The surface this binder covers, on a threonyl-tRNA synthetase editing domain-containing protein from Euryarchaeota, has three parts: an exposed strand edge, the neighbouring sheet face, and a loop rich in hydrophobic side chains. The 92-residue minibinder pairs its second strand with that edge and lays its second helix across the sheet and loop.

Target sequence: MHLLFKHVDYIYWKTKKKAVKNREELNEENRERRIEEALLVYLAIEEGDSDKIDDAVNEILDVSGRIKAKRIVLFPFIHLFIDKPASPEVSMHILDEITKKLGMEVYRIPFGWYKEYEYRSKGHPLSTLSRRV

Starting binder: GSVEFKFPGGKQKSKMEDKDVTKLKKEFFKDLKSKDPKKRQDAADNLMAHLFFDGSFTEKLLKKLSKEEKKILKKLLKKYPSTGFGNTITVN

Predicted structure:
Amino acid sequence: MHLLFKHVDYIYWKTKKKAVKNREELNEENRERRIEEALLVYLAIEEGDSDKIDDAVNEILDVSGRIKAKRIVLFPFIHLFIDKPASPEVSMHILDEITKKLGMEVYRIPFGWYKEYEYRSKGHPLSTLSRRV
Amino acid sequence: GSVEFKFPGGKQKSKMEDKDVTKLKKEFFKDLKSKDPKKRQDAADNLMAHLFFDGSFTEKLLKKLSKEEKKILKKLLKKYPSTGFGNTITVN
């Protein structure tokens, strides 16, 4: 699993067209949203990453602690520096498990949709980080 | 020759200071030469993460690269899949 972290002033997204058949269901809270003061976490989930859920949670909590972020926004991003993405079904299961285990204020950009999105990076030396698990 | 690569879509803004870019560049290129494969991989991953996801870092970095550092960067870019990225960065 590849994780990319952005410490942001805000993250805004708006869902567009369907990208895959098996996708996260939309509601009024996740269709379009702006979250202030967050750690934005891009996740590229690979085949076999079911065994890496705890490691991913630990990395997210470690980075969140270092920058003192109190809100997490998960952003599934299929092609972030990986070759063998997991199936949509496995990916959504792993996202669900990560969400449950974080125990923090967590928001999800919906899996399986094209999105327009915007963020402002805070721009300090730890505002962009990459981790592999 | 020039190398072009695509980076993720979306609208991103950054305020990274020039001194912080210089410090990060020094650390990344030092660790890319490490005898420790994990340090090399971590440096490569984080350099690419900055290039693809921080336009202010990228803009400032490209003005600071030596000829040798450009050669190293071009080789790294070939190793990072960018399928589905909509934006392009050119290294001359």
């Amino acid at each position: 699993m590849h994780l990319l972290f952005k410490h942001v002033d805000y993250i805004y997204w708006k869902t567009k067209k369907k990208a895959v058949k098996n996708r996260e269901e939309l509601n009024e809270e996740n269709r379009e949203r702006r979250i202030e003061e967050a750690l934005l976490v891009y996740l590229a989930i690979e085949e076999g990453d079911s065994d890496k859920i705890d490691d991913a949670v630990n990395e997210i909590l470690d980075v969140s602690g270092r920058i003192k972020a109190k809100r997490i926004v998960l952003f599934p991003f299929i092609h972030l520096f990986i070759d063998k993405p997991a199936s949509p079904e496995v990916s959504m299961h792993i996202l669900d498990e990560i969400t449950k285990k974080l125990g923090m204020e967590v928001y999800r950009i919906p899996f399986g949709w094209y999105k327009e999105y915007e963020y402002r990076s805070k721009g300090h030396p730890l505002s962009t980080l990459s981790r592999r698990v | 020759g020039s190398v072009e690569f695509k980076f993720p879509g979306g609208k991103q803004k950054s305020k990274m200071e020039d001194k912080d870019v210089t410090k990060l560049k020094k650390e990344f290129f030092k660790d890319l030469k490490s005898k420790d494969p994990k340090k090399r991989q971590d440096a490569a991953d984080n350099l690419m993460a900055h290039l693809f996801f921080d336009g202010s870092f990228t803009e400032k970095l490209l003005k600071k690269l030596s000829k040798e550092e450009k050669k190293i960067l071009k080789k790294l870019l070939k190793k990072y899949p960018s399928t589905g990225f909509g934006n392009t960065i050119t290294v001359n």

Every structure and binding effect here is computed rather than measured. Each mutant is built from, and compared with, the best design so far, called the reference.

## Mutant 1: Positions 45, 48 and 85

Problem: How does binding compare with the reference after changing D to L at position 45, M to Y at 48 and F to W at 85?

Solution: It is predicted to be far weaker. Binder D45 lies against target H2 and forms a salt bridge with R132, which leucine cannot do. Binder Y48 still meets target F81, and W85 reaches more of that loop. The lost charge pair is a plausible cause, though it is not tested alone.

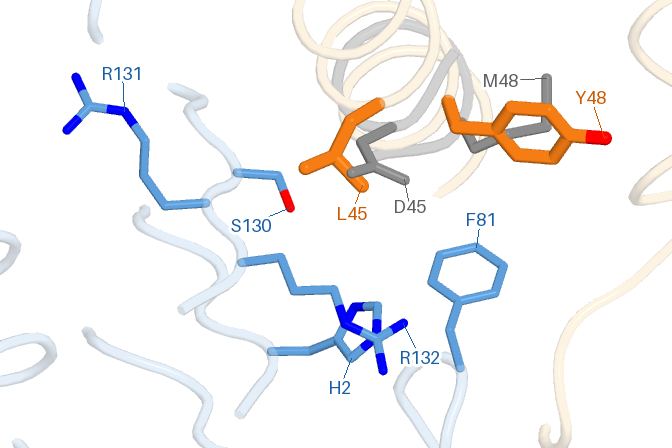
D to L at 45 and M to Y at 48, old side chains gray and new ones orange, with target residues including H2, F81 and R132 in blue. These views use one predicted model apiece and draw its polar contacts as dashes; the text follows the consensus of the predictions, so the two can differ.

## Mutant 2: Positions 8, 10 and 16

Problem: True or false: changing P to E at position 8, G to V at 10 and M to Y at 16 leaves binding about equal?

Solution: False; predicted binding is worse. Valine gains contact with target Y117 and tyrosine with target G123, but glutamate gives up the proline's contact with target F77. A charge may suit that aromatic neighbour poorly.

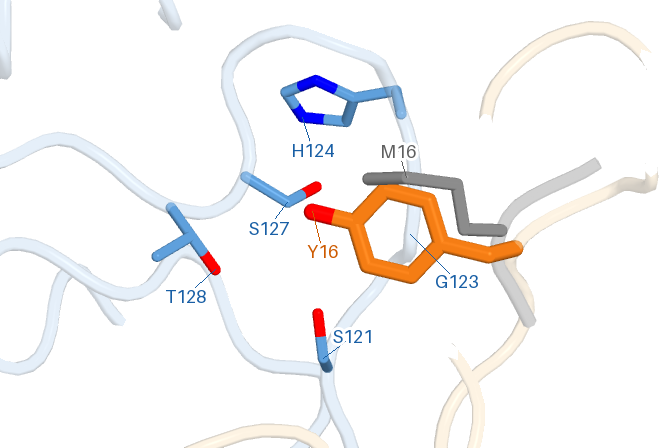
M to Y at 16, near target G123, H124 and S127.

## Mutant 3: Positions 12 and 13

Problem: Is binding preserved with Q to M at position 12 and K to Y at 13?

Solution: Preserved and greatly improved in the prediction, so this becomes the reference. Methionine rests on target Y119 without glutamine's hydrogen bond. Tyrosine keeps the backbone pairing and lies across target E118 as well as R120. Removing a positive charge beside an arginine and adding a broad ring may both help, but the two substitutions share the credit.

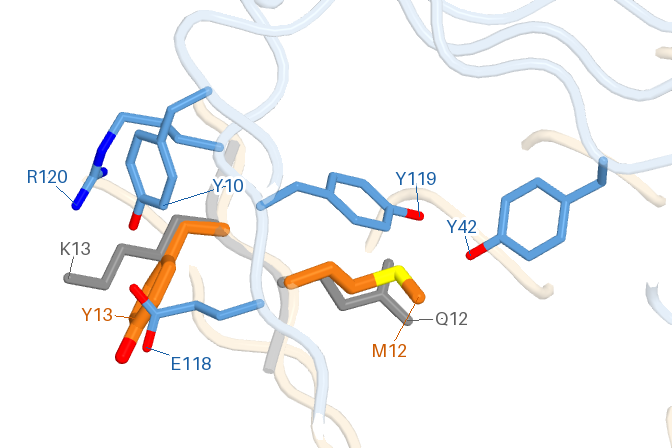
Q to M at 12 and K to Y at 13, with target E118, Y119 and R120.

## Mutant 4: Positions 2, 7 and 85

Problem: Are S to E at position 2, F to Q at 7 and F to L at 85 worth keeping?

Solution: Yes, predicted binding improves, and all three join the reference. Glutamate replaces serine's hydrogen bond to target R120 with a salt bridge. Leucine touches target F77, H79 and F81, where phenylalanine met only F77. Either change could contribute, while binder position 7 stays peripheral.

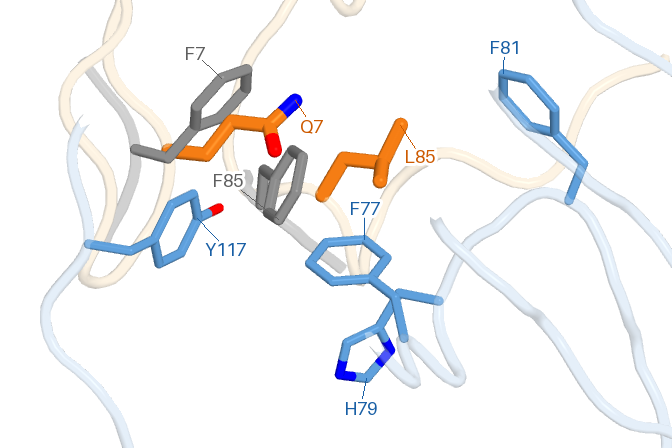
F to L at 85 and F to Q at 7, with target F77, H79, F81 and Y117.

## Mutant 5: Positions 12 and 16

Problem: How does a mutant with M to F at position 12 and M to L at 16 bind?

Solution: Far more weakly than the reference, by prediction. Phenylalanine still meets target Y119, and leucine adds target H124 to G123. Elsewhere, binder D54 loses its salt bridge to target K6 and binder P81 leaves target F81. These contacts do not readily explain so large a drop.

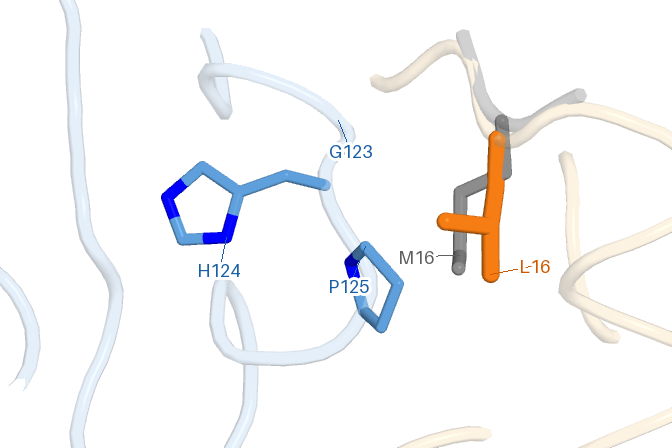
M to L at 16, beside target G123, H124 and P125.

## Mutant 6: Positions 13, 16 and 46

Problem: True or false: a mutant with Y to F at position 13, M to I at 16 and N to Q at 46 matches the reference?

Solution: False; it is modelled to bind worse. All three positions keep their contacts. Binder K15 gains interactions, but binder E2 loses target R120 and Q41 loses target R132, so the cost may be indirect.

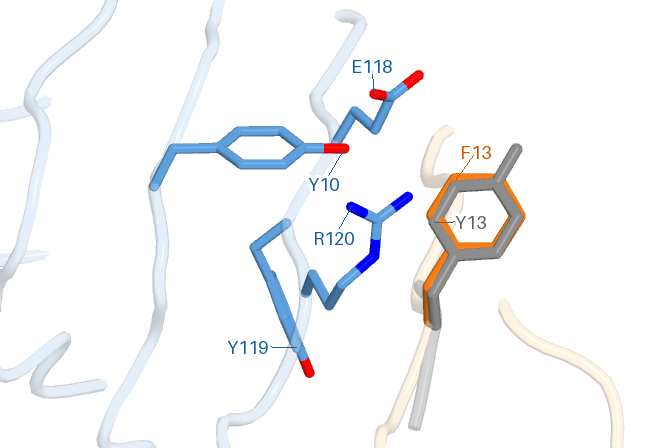
Y to F at 13, with target E118 and R120.

## Mutant 7: Positions 14 and 15

Problem: Is binding preserved with S to V at position 14 and K to D at 15?

Solution: No, predicted binding is reduced. Valine settles against target S121, while aspartate, like lysine, only grazes target K122 and G123. Contacts lost at binder M16, Q41 and D54 may outweigh the local gain.

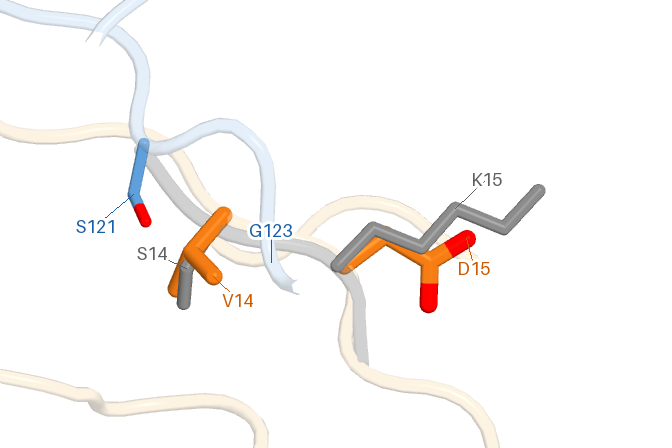
S to V at 14 and K to D at 15, near target S121 and G123.

## Mutant 8: Positions 16, 54 and 85

Problem: Would M to Q at position 16, D to M at 54 and L to K at 85 be worth adopting?

Solution: No, computed binding declines sharply. Methionine touches target T128 but forfeits the salt bridge to K6. Lysine lets go of target F77, H79 and F81, probably because a charge fits poorly among those rings. Glutamine's new hydrogen bond to the target G123 backbone does not compensate.

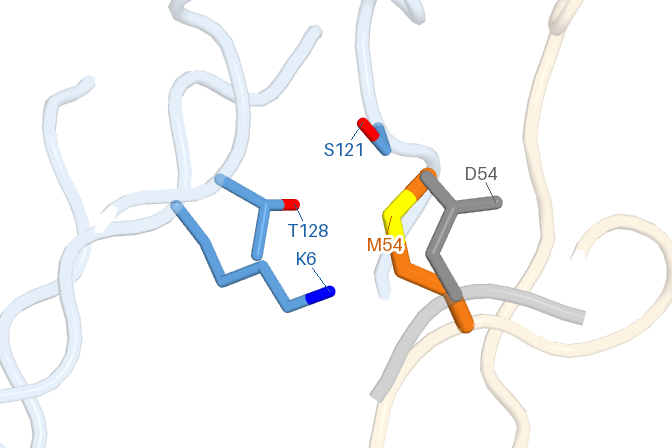
D to M at 54, with target K6, S121 and T128.

## Mutant 9: Positions 8, 13 and 85

Problem: How does binding respond to P to I at position 8, Y to F at 13 and L to I at 85?

Solution: It is predicted to weaken. Binder positions 8 and 13 keep the same partners, but I85 trades target H79 and F81 for L80 while retaining F77. Isoleucine branches nearer the backbone than leucine, which may fit this loop less well. The missing tyrosine hydroxyl could also matter.

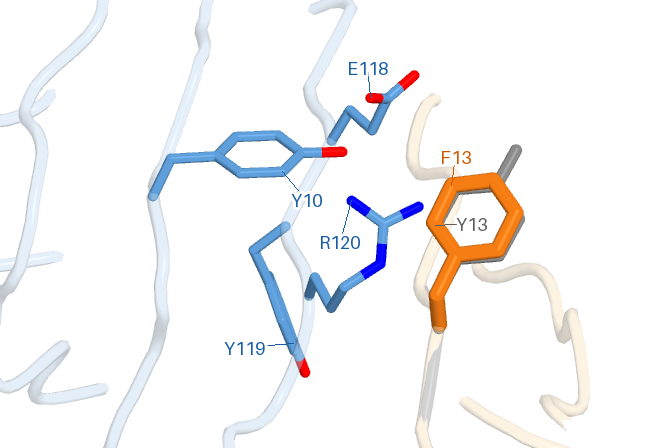
Y to F at 13, beside target E118, Y119 and R120.

## Mutant 10: Positions 7, 8 and 53

Problem: True or false: Q to M at position 7, P to I at 8 and F to I at 53 leave binding about equal?

Solution: False; predicted binding is far worse. Binder F53 sits among target L4, Y42 and L80. Isoleucine adds contact with target K6 and T128 but misses L80, suggesting that the larger ring better spans sheet and loop. Methionine's new contact with target Y119 brings no rescue.

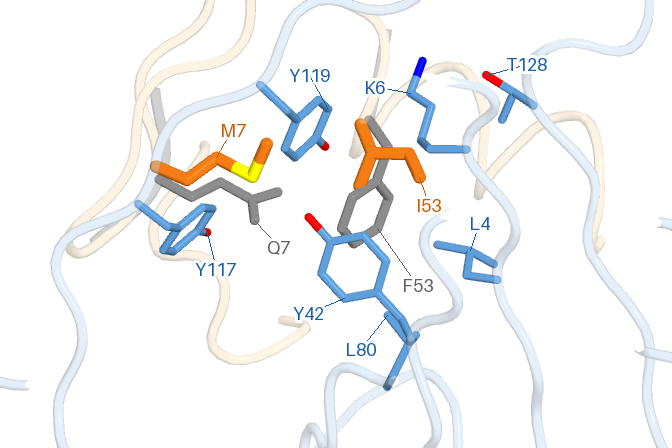
F to I at 53 and Q to M at 7, with target L4, Y42, L80 and Y119.

## Mutant 11: Positions 2, 24 and 45

Problem: Is binding preserved with E to R at position 2, L to V at 24 and D to N at 45?

Solution: No, it is predicted to fall steeply. Valine gains target P125, but salt bridges to target R120 and R132 disappear. The new arginine likely repels the former, and neutral asparagine only brushes the latter despite resembling aspartate in shape.

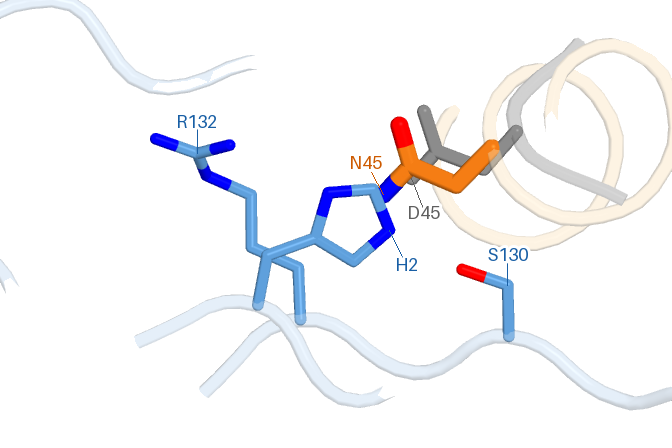
D to N at 45, with target H2, S130 and R132.

## Mutant 12: Positions 2, 16 and 81

Problem: Are E to D at position 2, M to Q at 16 and P to N at 81 worth keeping?

Solution: Not especially; predicted binding barely changes, and the reference stays. Aspartate preserves the salt bridge to target R120, and glutamine still meets target G123. Asparagine loses target F81, and binder D54 loses its bridge to target K6, so neither contact appears essential here.

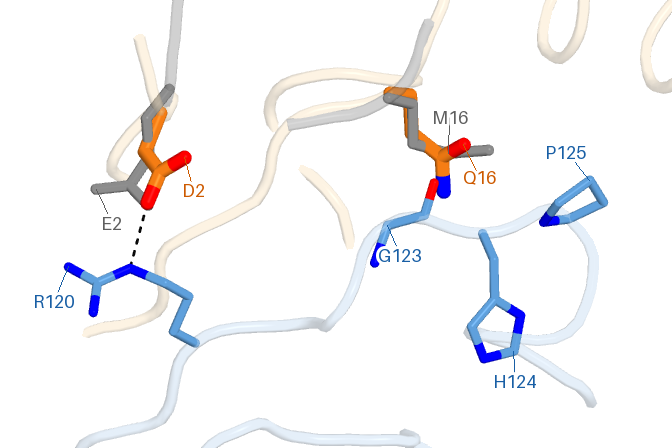
M to Q at 16 and E to D at 2, with target R120 and G123.

## Mutant 13: Positions 11, 24 and 52

Problem: How does a mutant with K to R at position 11, L to F at 24 and F to W at 52 compare?

Solution: It is expected to bind far more weakly. Arginine keeps the strand pairing but loses lysine's salt bridge to target E118, so charge alone does not secure that pair. Phenylalanine makes no lasting target contact, and tryptophan stays on target F81. The bulkier rings might disturb the binder's own packing.

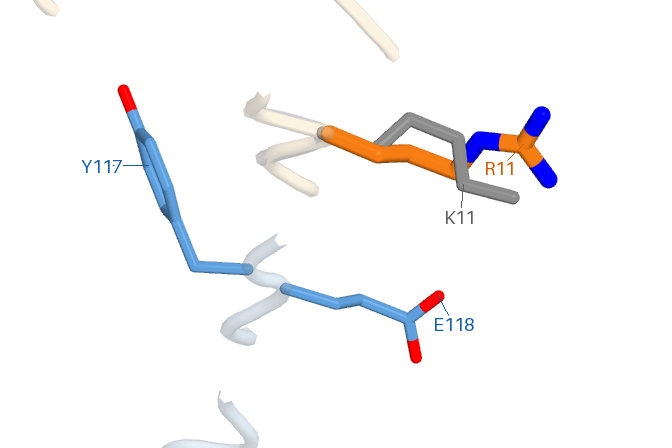
K to R at 11, beside target Y117 and E118.

## Mutant 14: Positions 10, 11 and 15

Problem: True or false: G to V at position 10, K to V at 11 and K to D at 15 make little difference?

Solution: False; modelled binding is worse. Valines generally suit strands, and these lie against target Y117 and E118 with the backbone pairing intact. The salt bridge to target E118 is gone again, however, which may contribute.

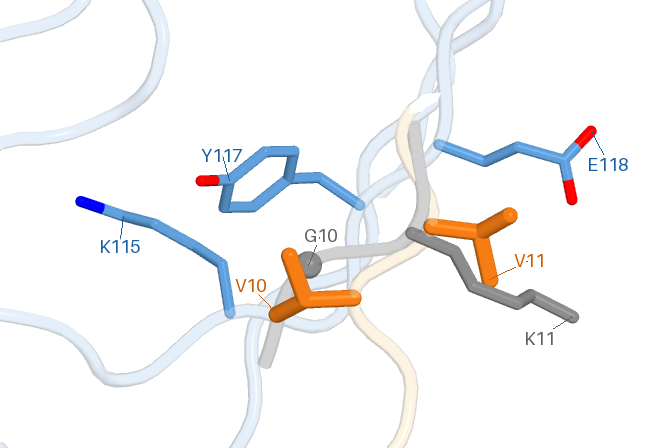
K to V at 11 and G to V at 10, with target K115, Y117 and E118.

## Mutant 15: Positions 2, 8 and 52

Problem: Is binding preserved with E to K at position 2, P to R at 8 and F to W at 52?

Solution: No, predicted binding drops. Arginine gains a hydrogen bond to target H79, and tryptophan retains target F81. Lysine, though, abandons target R120, consistent with repulsion between like charges.

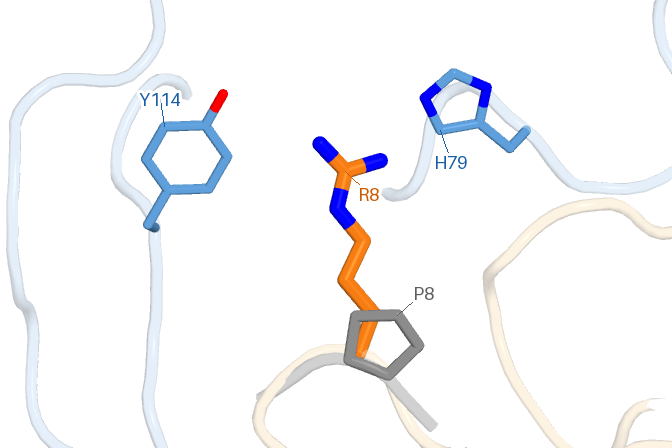
P to R at 8, with target H79 and Y114.

## Mutant 16: Positions 2 and 41

Problem: Would E to L at position 2 and Q to L at 41 be worth adopting?

Solution: Not especially; computed binding is about the same, so the reference stands. Binder L2 leans on target R120 without a salt bridge, while L41 only skims target R132. Nonpolar contact with R120 can apparently stand in for the charge pair.

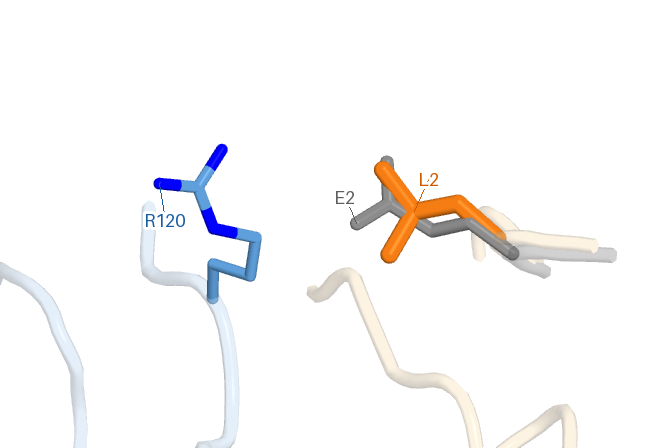
E to L at 2, beside target R120.

## Mutant 17: Positions 13 and 20

Problem: How does binding change with Y to H at position 13 and D to L at 20?

Solution: It is predicted to be weaker. Histidine adds a hydrogen bond to target E118, and leucine reaches target H124 as well as P125. Binder M16, P81 and L85 all lose contacts, but no clear cause emerges.

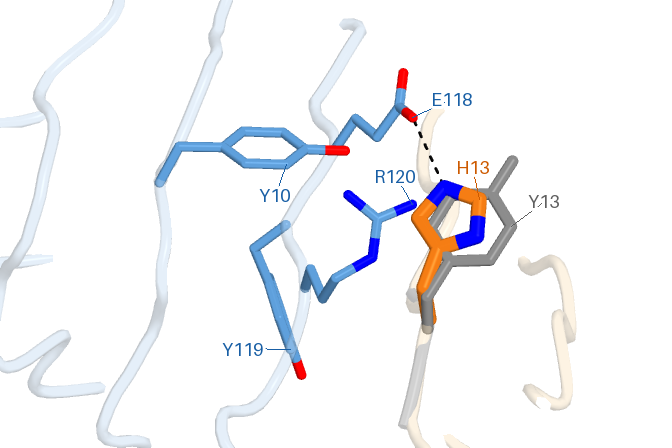
Y to H at 13, with target E118 and R120.

## Mutant 18: Positions 15 and 24

Problem: True or false: a mutant with K to M at position 15 and L to F at 24 binds about as well as the reference?

Solution: False; predicted binding is far worse. Both positions lie at the fringe of the interface, yet binder M16, D54 and P81 lose their target partners. Phenylalanine at 24 also appears in mutant 13 and may shift the binder's first helix, though contacts alone cannot establish that.

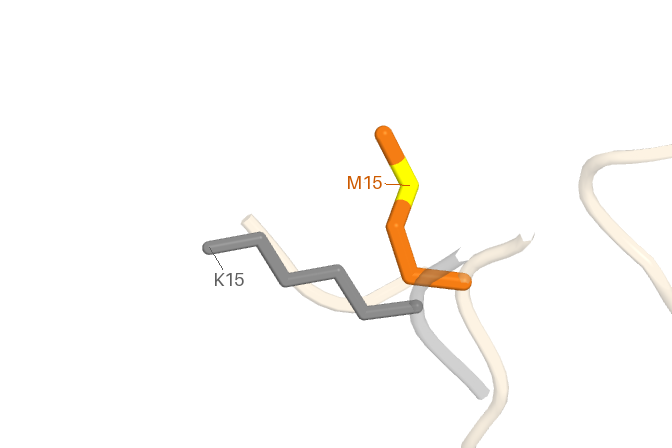
K to M at 15, with no target residue close enough to show.

## What the target wants

The best design is mutant 4, predicted to bind far better than the start, with a confidently modelled interface. It carries S to E at position 2, F to Q at 7, Q to M at 12, K to Y at 13 and F to L at 85.

Final binder: GEVEFKQPGGKMYSKMEDKDVTKLKKEFFKDLKSKDPKKRQDAADNLMAHLFFDGSFTEKLLKKLSKEEKKILKKLLKKYPSTGLGNTITVN

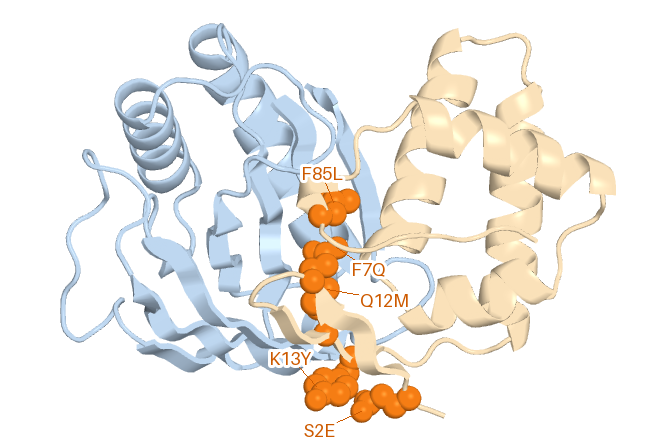
The final complex, with the target pale blue, the binder pale orange and substituted side chains as orange spheres.

Because the substitutions come in groups, preferences at single positions are inferences. Along the target's strand edge, the predictions favor backbone pairing with Y117, Y119 and S121. The binder supports this with lysine at 11 for target E118, methionine at 12 for Y119, and tyrosine at 13 across E118 and R120. Binder position 2, facing target R120, accepts an acid or leucine.

Across the sheet and loop, they favor aspartate at binder position 45 for target R132, phenylalanine at 53 among target L4, Y42 and L80, and leucine at 85 against target F77, H79 and F81. Binder M48, F52 and Y80 add nonpolar contact around target F81.

The predictions disfavor designs that put positive charge at binder position 2 or 85, remove the acid at 45, or introduce bulkier aromatics at 12, 24 or 52. Extra contacts alone are no assurance of better predicted binding.